# Nanobody substitutions at the surface of a bacterial nucleotidyltransferase

A tryptophan in the target's N-terminal loop is the most distinctive residue of this site, which also takes in neighboring loops, a helix and the edge of a sheet. The target is a nucleotidyltransferase family protein from a Paracoccaceae bacterium, and the binder is a 126-residue nanobody. All structures and binding outcomes here are computed, and none comes from an assay.

Target sequence: MNNQGNHNWVTIIIPAAGLSSRMAGKDKLTMPVGNSNLLRLTTEKALSSMASEVIVVTRRNQHARNRIIDGLGIKLVHPDSGINQMSVSIIAGLHAAHHSSEGILILLPDMPLIETADINMLIENFHHEKIIRATNQYKEPGHPVLFPKSLFPAIMATKGDNGPREVIAMNEDLLKLIKLDNEKAMVDVDTPESWDQWISEYNKTGAGEGT

Starting nanobody: QVQLQESGGGLVMTGGSLRLSCAVSGRTSGSYAIAWFRQAPGKEREFVSGMKILSDSTYSADSVKDRFTISRDKTKNTVYLQMNSLKPEDTAVYYCAASRVFFSRGGLSPDDVDYWGQGTQVTVSS

Computed backbone of the complex, before any changes:
């Protein structure tokens, strides 16, 4: 290995422009988690990975989110469109990706069980002609997903919240599944109940202590 | 917002060693990649060695990878470049750099650097 850093250029896109509509008026990405919050924890996991660049997509008026990640070694991107759809965020991130990018890994900020080692597992399995997708132990497809550059035009053409899934569905012959432990590829925190369950486990493990 | 200050340059004989230091400051500086570049007279700046602070992963250019080692001291927020078996061709101004991208293959382009230090001269004499 050429000095441990000789990997393919993967850009991580963290689509963080969405609303927290199922959290009773609270913004799950900025709520306290130990001495941090979900958005910062997710961003730091990405920055700690083998990725060559990290792009965080927020809206200009999401001041608390922007403040949390201000000054980190990321590219902060704001979509031009006011439409609240996942495809809008991913497209904005992809448009800002470095020209040398060979692939994009979509890292959802509401899936806190994904760790840096899981991200690296996908990056290590990068292939120029394959979609790399995480699964649970039963091979049920989940997140994150890593798309090769050859599919960037297809991603740029997507609409709605299911656009990336449509790209996968149309290219199933390119799919390579990577099994992650337990249910981490499947679990998100999008309701007060799932939040409470996750934060309870987080506090018990002491994972909230910063490094 | 990231500030970089190099030290440790000087004159050394062929085969000798030097350790360069880069003091890194700024509240969020730890989330950047820190790299060393060098510029010999009449040449372009070229990548030498770099590390991602958060992961401690490192990369060094092929021309130096078996002679130079990049490391850091977390308590001092300082990144080091240990240069061993120095050759006259290593003579250059050495710059510390901070970047939001860390490009592992072929090094890092100077165009991708967000912040530069002032530079420190290394001269290797025969």
């Amino acid at each position: 290995m050429n000095n441990q850093g000789n990997h393919n250029w993967v850009t991580i896109i963290i689509p963080a422009a969405g609303l927290s509509s199922r959290m009773a008026g609270k913004d799950k990405l900025t709520m306290p988690v130990g001495n941090s919050n979900l958005l910062r924890l997710t961003t730091e996991k990405a920055l700690s990975s083998m990725a060559s660049e990290v792009i965080v997509v927020t809206r200009r008026n999401q001041h608390a989110r922007n403040r949390i990640i201000d000054g980190l070694g990321i590219k902060l991107v704001h979509p031009d469109s006011g439409i609240n759809q996942m495809s809008v965020s991913i497209i904005a991130g992809l448009h800002a990706a470095h020209h040398s990018s060979e692939g994009i890994l979509i890292l959802l900020p509401d899936m806190p069980l994904i760790e840096t080692a899981d991200i690296n597992m996908l990056i290590e399995n990068f292939h120029h002609e394959k979609i790399i997708r995480a699964t649970n132990q039963y091979k049920e497809p989940g997140h994150p997903v890593l798309f090769p550059k050859s599919l960037f035009p297809a991603i740029m053409a997507t609409k709605g919240d299911n656009g990336p899934r449509e790209v996968i569905a149309m290219n199933e012959d390119l799919l390579k599944l990577i099994k992650l432990d337990n249910e981490k590829a499947m679990v998100d925190v999008d309701t007060p109940e799932s939040w409470d369950q996750w934060i309870s486990e987080y506090n018990k493990t002491g994972a909230g202590e910063g490094t | 917002q990231v500030q970089l200050q190099e030290s440790g340059g000087g004159l050394v004989m062929t085969g000798g060693s030097l350790r360069l230091s880069c003091a890194v400051s700024g509240r969020t500086s730890g989330s950047y990649a820190i790299a060393w570049f060098r510029q010999a007279p009449g040449k372009e700046r070229e990548f030498v060695s770099g590390m991602k602070i958060l992961s401690d992963s490192t990369y060094s250019a092929d021309s130096v990878k078996d002679r130079f080692t990049i490391s850091r001291d977390k308590t001092k927020n300082t990144v080091y470049l240990q240069m061993n078996s120095l050759k006259p061709e290593d003579t250059a101004v050495y710059y510390c750099a901070a970047s939001r991208v860390f490009f592992s293959r072929g090094g890092l382009s100077p165009d991708d650097v967000d912040y530069w230090g002032q530079g420190t001269q290394v001269t290797v004499s025969s």

Positions are numbered sequentially along each chain, not by an antibody scheme. In the starting model, the binder's CDR1 lies along target G71 to G73, CDR2 meets target L47 to A51, and CDR3 covers the tryptophan, W9, and its surroundings. Each variant is built on and compared with the reference, the best design up to that point, which is initially the starting nanobody.

## 1. S31V and R100T

Once S31V and R100T are in the sequence, predicted affinity is far lower. Binder S31 in CDR1 packs on target L72 and hydrogen-bonds to the G73 backbone, while binder R100 in CDR3 lies against target G73 and I74. Valine has no hydroxyl, threonine has little reach, and both only graze the target. The pose shifts: binder S29 and G30 find new hydrogen bonds, but T28 loses its packing and K52 its bond to target L47. This variant cannot apportion the loss between the substitutions.

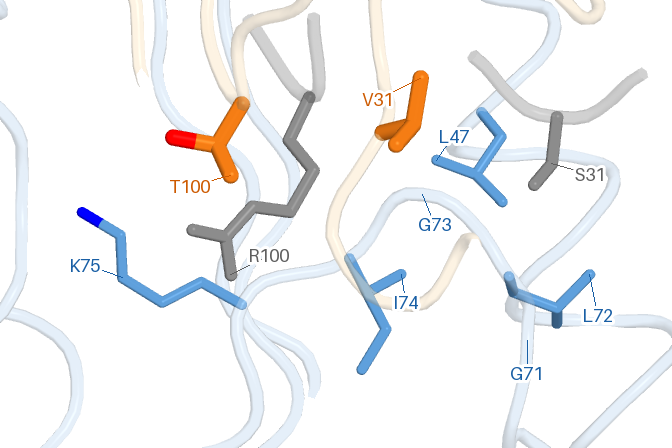
S31V and R100T near target G71 to K75, with old side chains in gray, new ones in orange and target residues in blue. Throughout, dashed lines are the polar contacts of just the one model drawn; only those that persist from model to model count as bonds in the text.

## 2. K52D and F103H

When K52D and F103H are introduced, the modelled complex is much weaker, with no reliable pose. In the reference, binder K52 in CDR2 donates hydrogen bonds to the backbone of target L47, S49 and A51, and binder F103 in CDR3 rests on target W9 and S100. A short, negative aspartate cannot serve backbone carbonyls as lysine does. That is a plausible cause, although the histidine's effect is not separated from it.

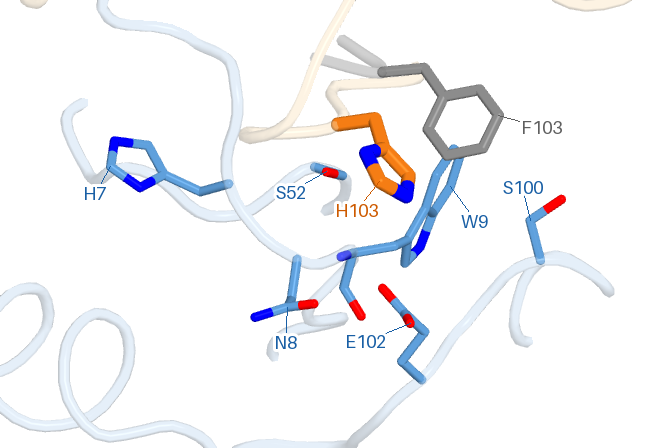
F103H, laid onto the reference pose, near target W9, S52 and S100.

## 3. S31D

Variant S31D behaves as a severely compromised binder in the prediction and settles on no dependable pose. The serine's hydrogen bond to the target G73 backbone and its fit against L72 offer an explanation: aspartate is larger, and its carboxylate cannot donate that bond.

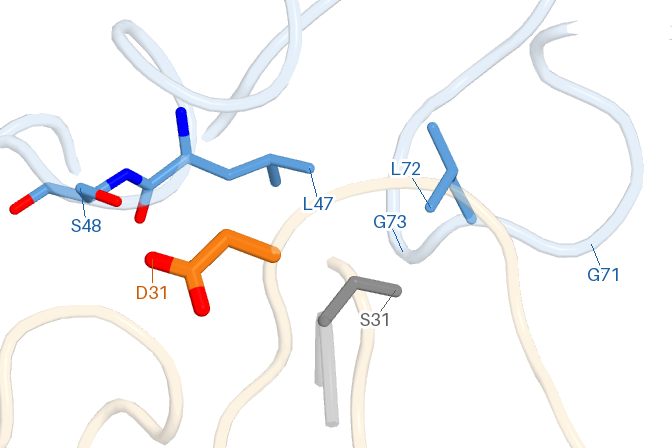
S31D, laid onto the reference pose, beside target G71, L72 and G73.

## 4. R27T

For R27T, the predicted result is essentially no change from the reference. Binder R27 in CDR1 sits close to another positive charge, target R40. Threonine removes that pairing but makes no lasting contact of its own, and binder S104 loses its hydrogen bond to the target H7 backbone. Any repulsion between the arginines appears to cost little, and R27 stays.

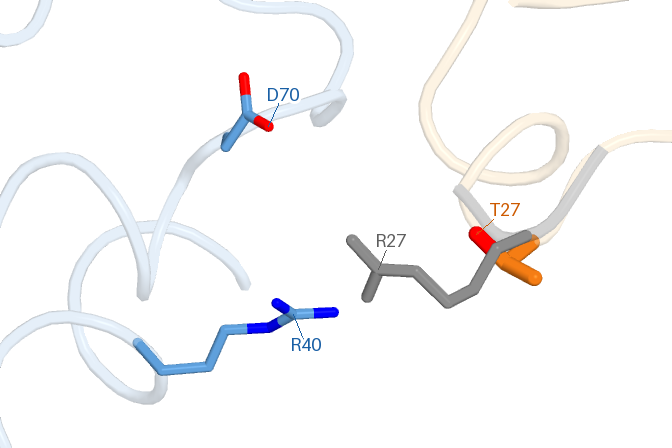
R27T near target R40 and D70.

## 5. S31R

With S31R in the sequence, computed affinity drops sharply, and the binder cannot be placed with confidence. Arginine can donate hydrogen bonds, but it is far longer than the serine that fits against target L72 and G73. The position probably needs a small side chain as well as a donor.

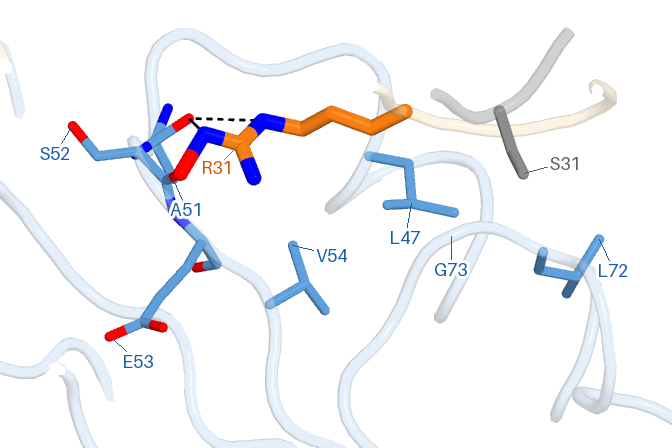
S31R near target L47, L72 and G73.

## 6. R100A

When R100A is introduced, the predicted complex is far weaker and its pose is uncertain. The long side chain of binder R100 packs along target G73 and I74, which a methyl group is unlikely to reach. Shortening this residue is damaging on its own, consistent with the earlier variant containing R100T.

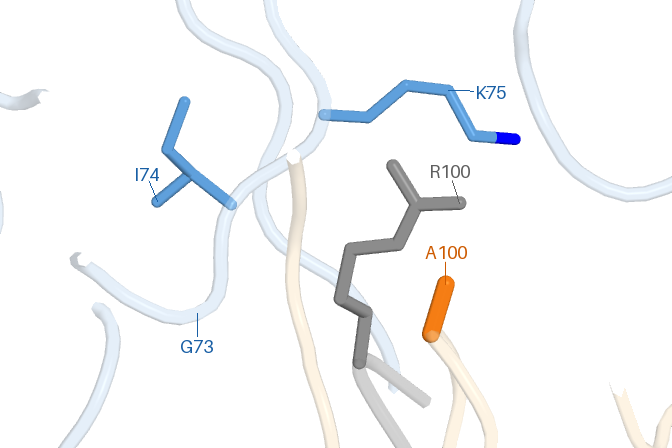
R100A beside target G73, I74 and K75.

## 7. F103G

Variant F103G is predicted to be an improved binder. The phenylalanine packs on target W9 and S100, whereas glycine only brushes target W9 and S52, and binder Y59 also loses its packing on target G5. The contacts therefore do not explain the gain. Glycine may relieve crowding or let CDR3 adopt a more comfortable backbone shape. F103G enters the reference.

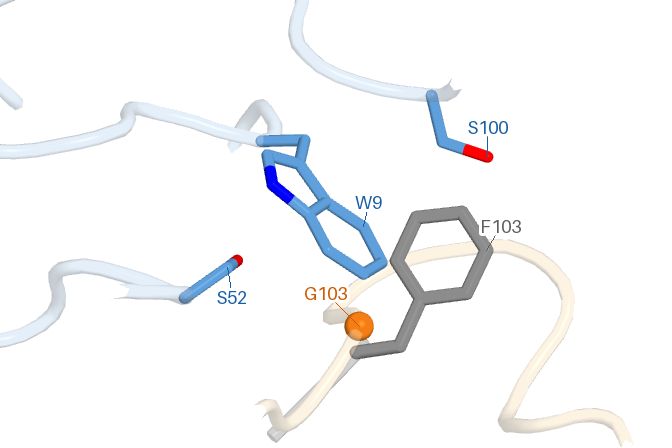
F103G near target W9, S52 and S100.

## 8. S31I

The prediction for S31I is a large regression from the reference, with no well-defined pose. Isoleucine might seem a good partner for target L72, but it is branched and cannot hydrogen-bond to the G73 backbone. Acidic, basic and hydrophobic replacements all fare badly here, which suggests a tight space suited to a small hydroxyl side chain.

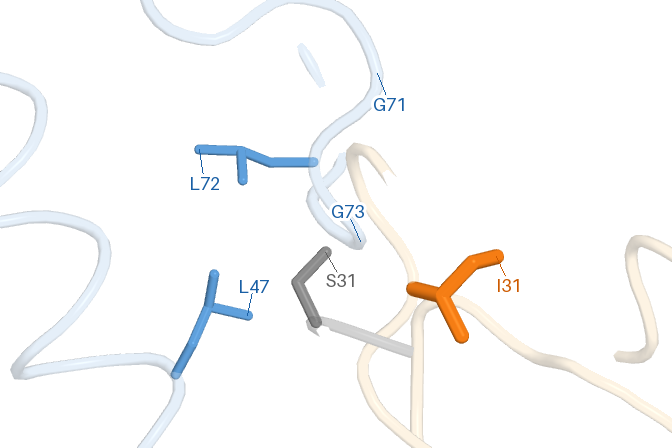
S31I, laid onto the reference pose, beside target L47, L72 and G73.

## 9. S104G

Once S104G is in the sequence, predicted affinity is about the same. Binder S104 in CDR3 packs on target N6 and H7 and hydrogen-bonds to the H7 backbone. Glycine keeps only glancing contacts, while binder F102 gains packing on H7. The serine's bond seems dispensable or compensated, and the reference is unchanged.

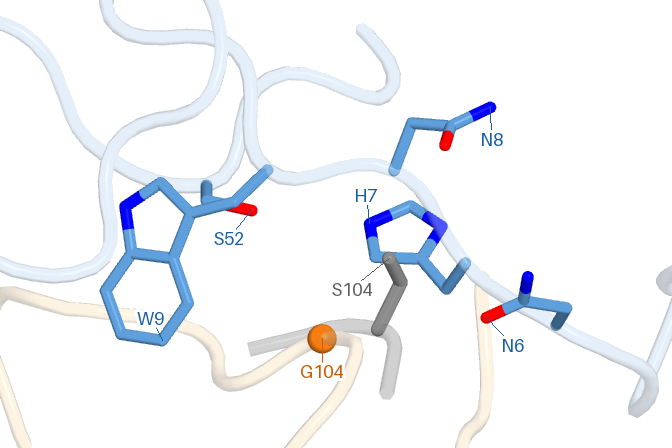
S104G near target N6, H7 and W9.

## 10. K52M

When K52M is introduced, the modelled complex is much weaker, and no convincing pose emerges. Methionine approximates lysine's length but lacks the ammonium group that bonds to the backbone of target L47, S49 and A51. Those carbonyls, near the end of a helix, likely require a positively charged donor, which the earlier aspartate also lacks.

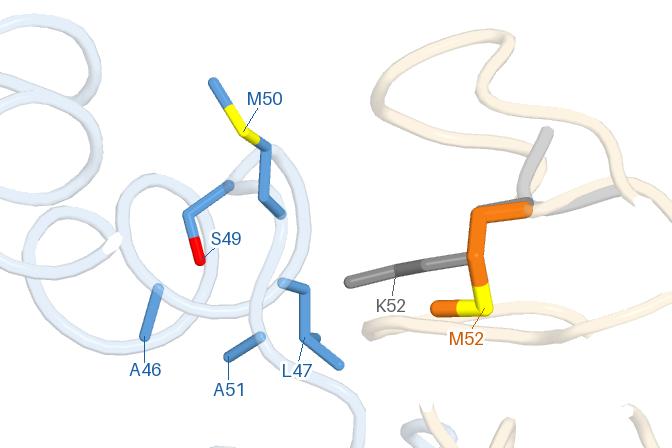
K52M, laid onto the reference pose, near target L47, S49 and A51.

## 11. R105S

Variant R105S behaves as a compromised binder in the calculation. Binder R105 in CDR3 forms a salt bridge with target E102. Serine has neither the charge nor the length to keep it and makes only marginal contact with target H7. The lost ion pair is the likely cause, and R105 is retained.

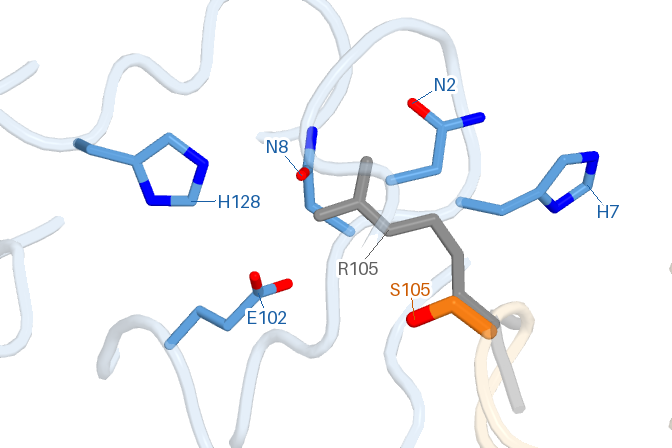
R105S near target H7, N8 and E102.

## 12. T28W and D112Q

For T28W with D112Q, the computed outcome is a steep regression from the reference. Binder T28 in CDR1 hydrogen-bonds to the target G71 backbone and packs on G71 and L72. Tryptophan keeps the packing, extends it to target R40 and bonds to the D70 backbone instead. In CDR3, binder D112 hydrogen-bonds to and packs on target H98, whereas glutamine scarcely reaches H98 or W9. The lost bond to H98 may be responsible, but a penalty from the bulky tryptophan cannot be excluded.

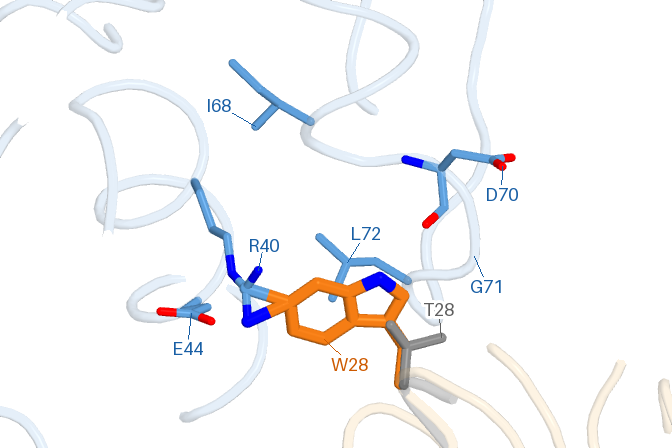
T28W near target R40, D70, G71 and L72.

## 13. Y59R

With Y59R in place, predicted affinity is essentially unchanged. Binder Y59 in CDR2 only grazes target Q4 in the reference, and arginine packs on Q4 and G5. This N-terminal stretch may be too flexible to reward the extra contact. Y59 stays.

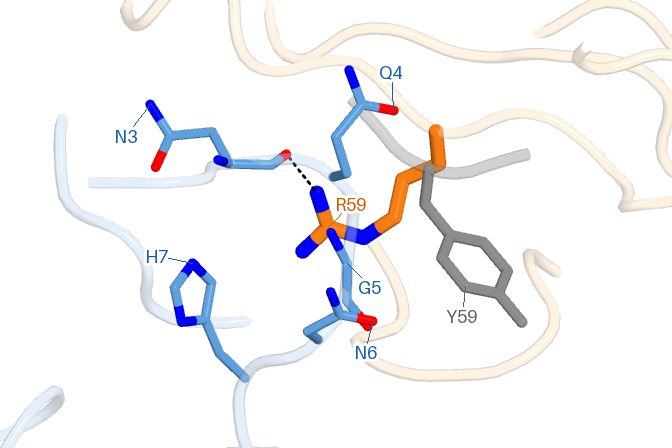
Y59R beside target Q4 and G5.

## 14. S57I

When S57I is introduced, the predicted complex is tighter. Binder S57 in CDR2 has no persistent target contact, whereas isoleucine packs on target M50. Binder T58 also gains backbone hydrogen bonds with target N3 and G5, and Y59 packs on G5, although V101 loses contact with target E53. Pairing a hydrophobic side chain with the methionine plausibly steadies this edge of the interface. S57I joins F103G in the reference.

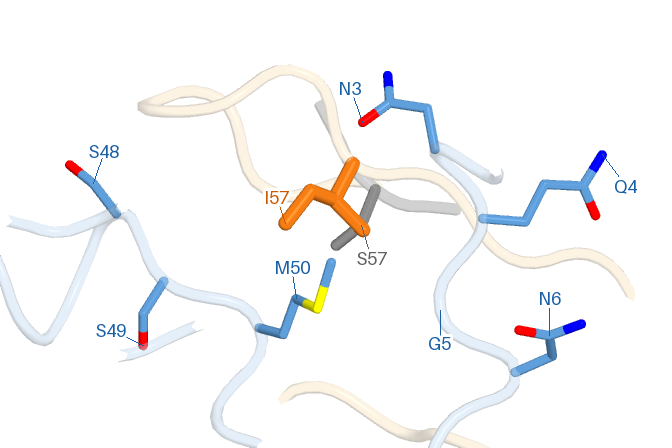
S57I near target M50 and the N3 to N6 segment.

## 15. T28N and V101F

The variant with T28N and V101F is modelled as an improved binder. Binder N28 keeps the threonine's packing on target G71 and L72 and exchanges the G71 hydrogen bond for bonds to target R40 and the D70 backbone, as suits an amide that both accepts and donates. In CDR3, binder V101 packs on target W9 and H98, and phenylalanine extends that coverage to E53 and K75.

Around target H7, binder Y59 gains packing and R105 a backbone hydrogen bond, while S104 trades its bond for packing on W9. Binder T58 loses its bond to target G5. Either substitution could account for the gain, and both are carried forward.

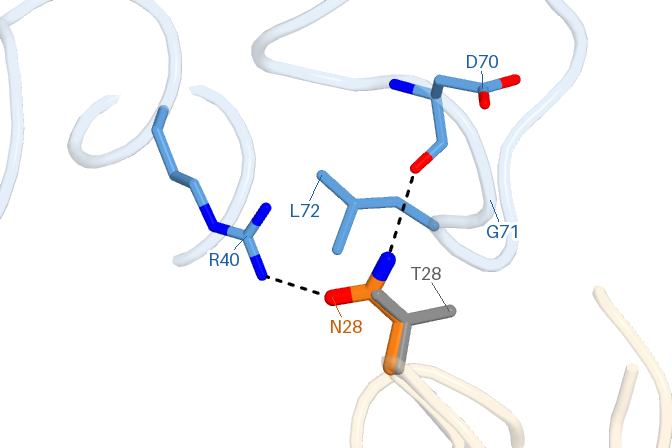
T28N near target R40, D70, G71 and L72.

## 16. F101G

For F101G, the prediction is a regression from the reference. Removing the ring leaves only faint contact with target W9, S52 and E53, in place of packing across W9, E53, K75 and H98. Other contacts rearrange, with binder S55 releasing target S48 and R100 packing on I74. The result suggests that this patch needs filling, though it does not show that phenylalanine outperforms valine. F101 is retained.

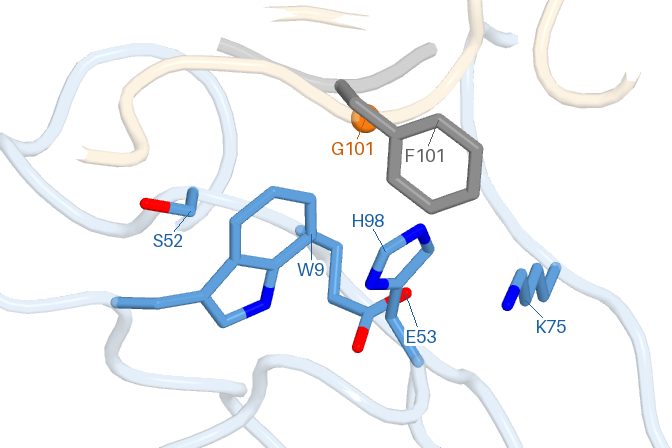
F101G near target W9, E53, K75 and H98.

## 17. Y59F

Once Y59F is in the sequence, computed affinity stays about level. Binder Y59 now packs on target H7, and phenylalanine keeps that contact while adding Q4 and G5. The hydroxyl appears unimportant, and, as with arginine, more contact with the N-terminal stretch brings no clear benefit. The reference stands.

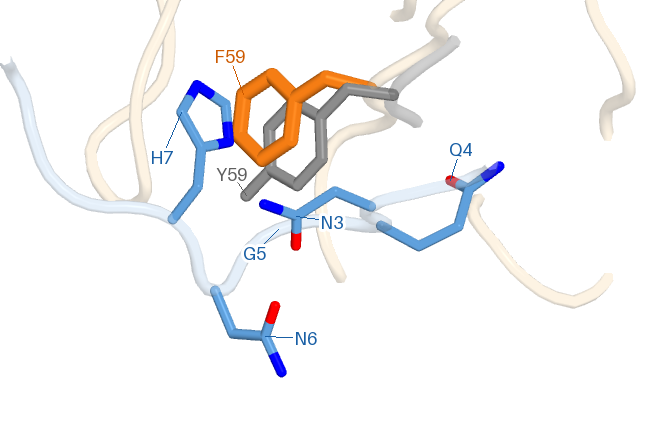
Y59F beside target Q4, G5 and H7.

## 18. L54I

When L54I is introduced, the predicted complex is little different. Leucine and isoleucine at this CDR2 position both pack on target L47 and S48, so the helix surface seems to accept either branching pattern. L54 stays.

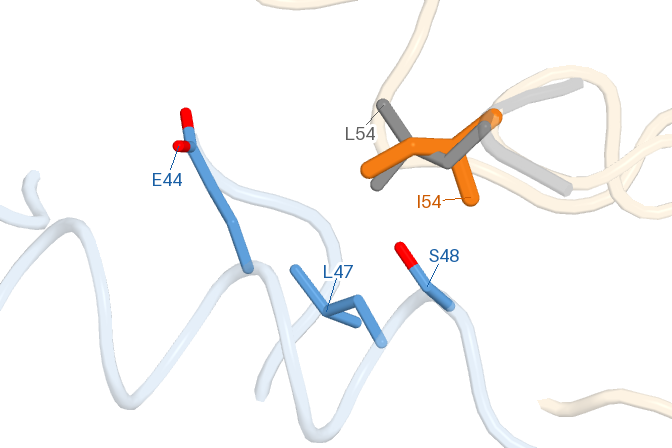
L54I beside target L47 and S48.

## Final design and site preferences

The best design carries T28N, S57I, V101F and F103G. It is predicted to bind far better than the starting nanobody, with a confidently modelled interface.

Final nanobody: QVQLQESGGGLVMTGGSLRLSCAVSGRNSGSYAIAWFRQAPGKEREFVSGMKILSDITYSADSVKDRFTISRDKTKNTVYLQMNSLKPEDTAVYYCAASRFFGSRGGLSPDDVDYWGQGTQVTVSS

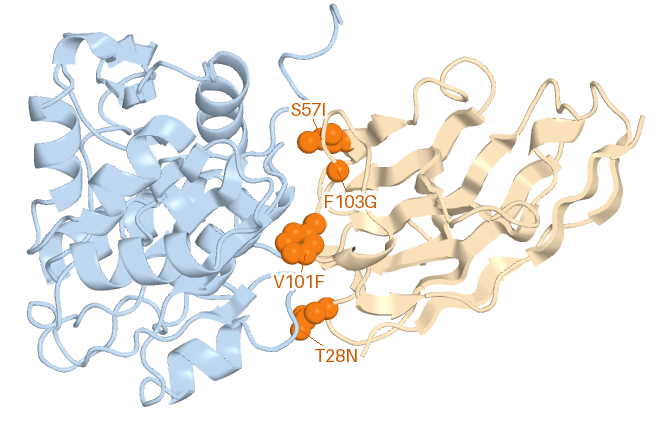
The final complex, with the target in pale blue, the binder in pale orange and side chains that differ from the start as orange spheres.

The predictions favor a binder that satisfies the target's exposed backbone. That means a small hydroxyl at binder position 31 for target G73 and a lysine at 52 for target L47, S49 and A51. They also favor a long arginine at binder 100 against target G73, and another at 105 to pair with target E102.

Around these anchors, the models prefer a hydrophobic side chain at binder 57 against target M50, a substantial one at 101 over target W9 and H98, and glycine at 103. Asparagine at binder 28 and aspartate at 112 make well-matched hydrogen bonds to target R40 and H98, respectively, although neither position is varied alone. Binder positions 27, 54, 59 and 104 tolerate the substitutions tried.

The changes to avoid, on these predictions, are enlarging binder S31, removing the charged donor of K52, and truncating R100, F101 or R105.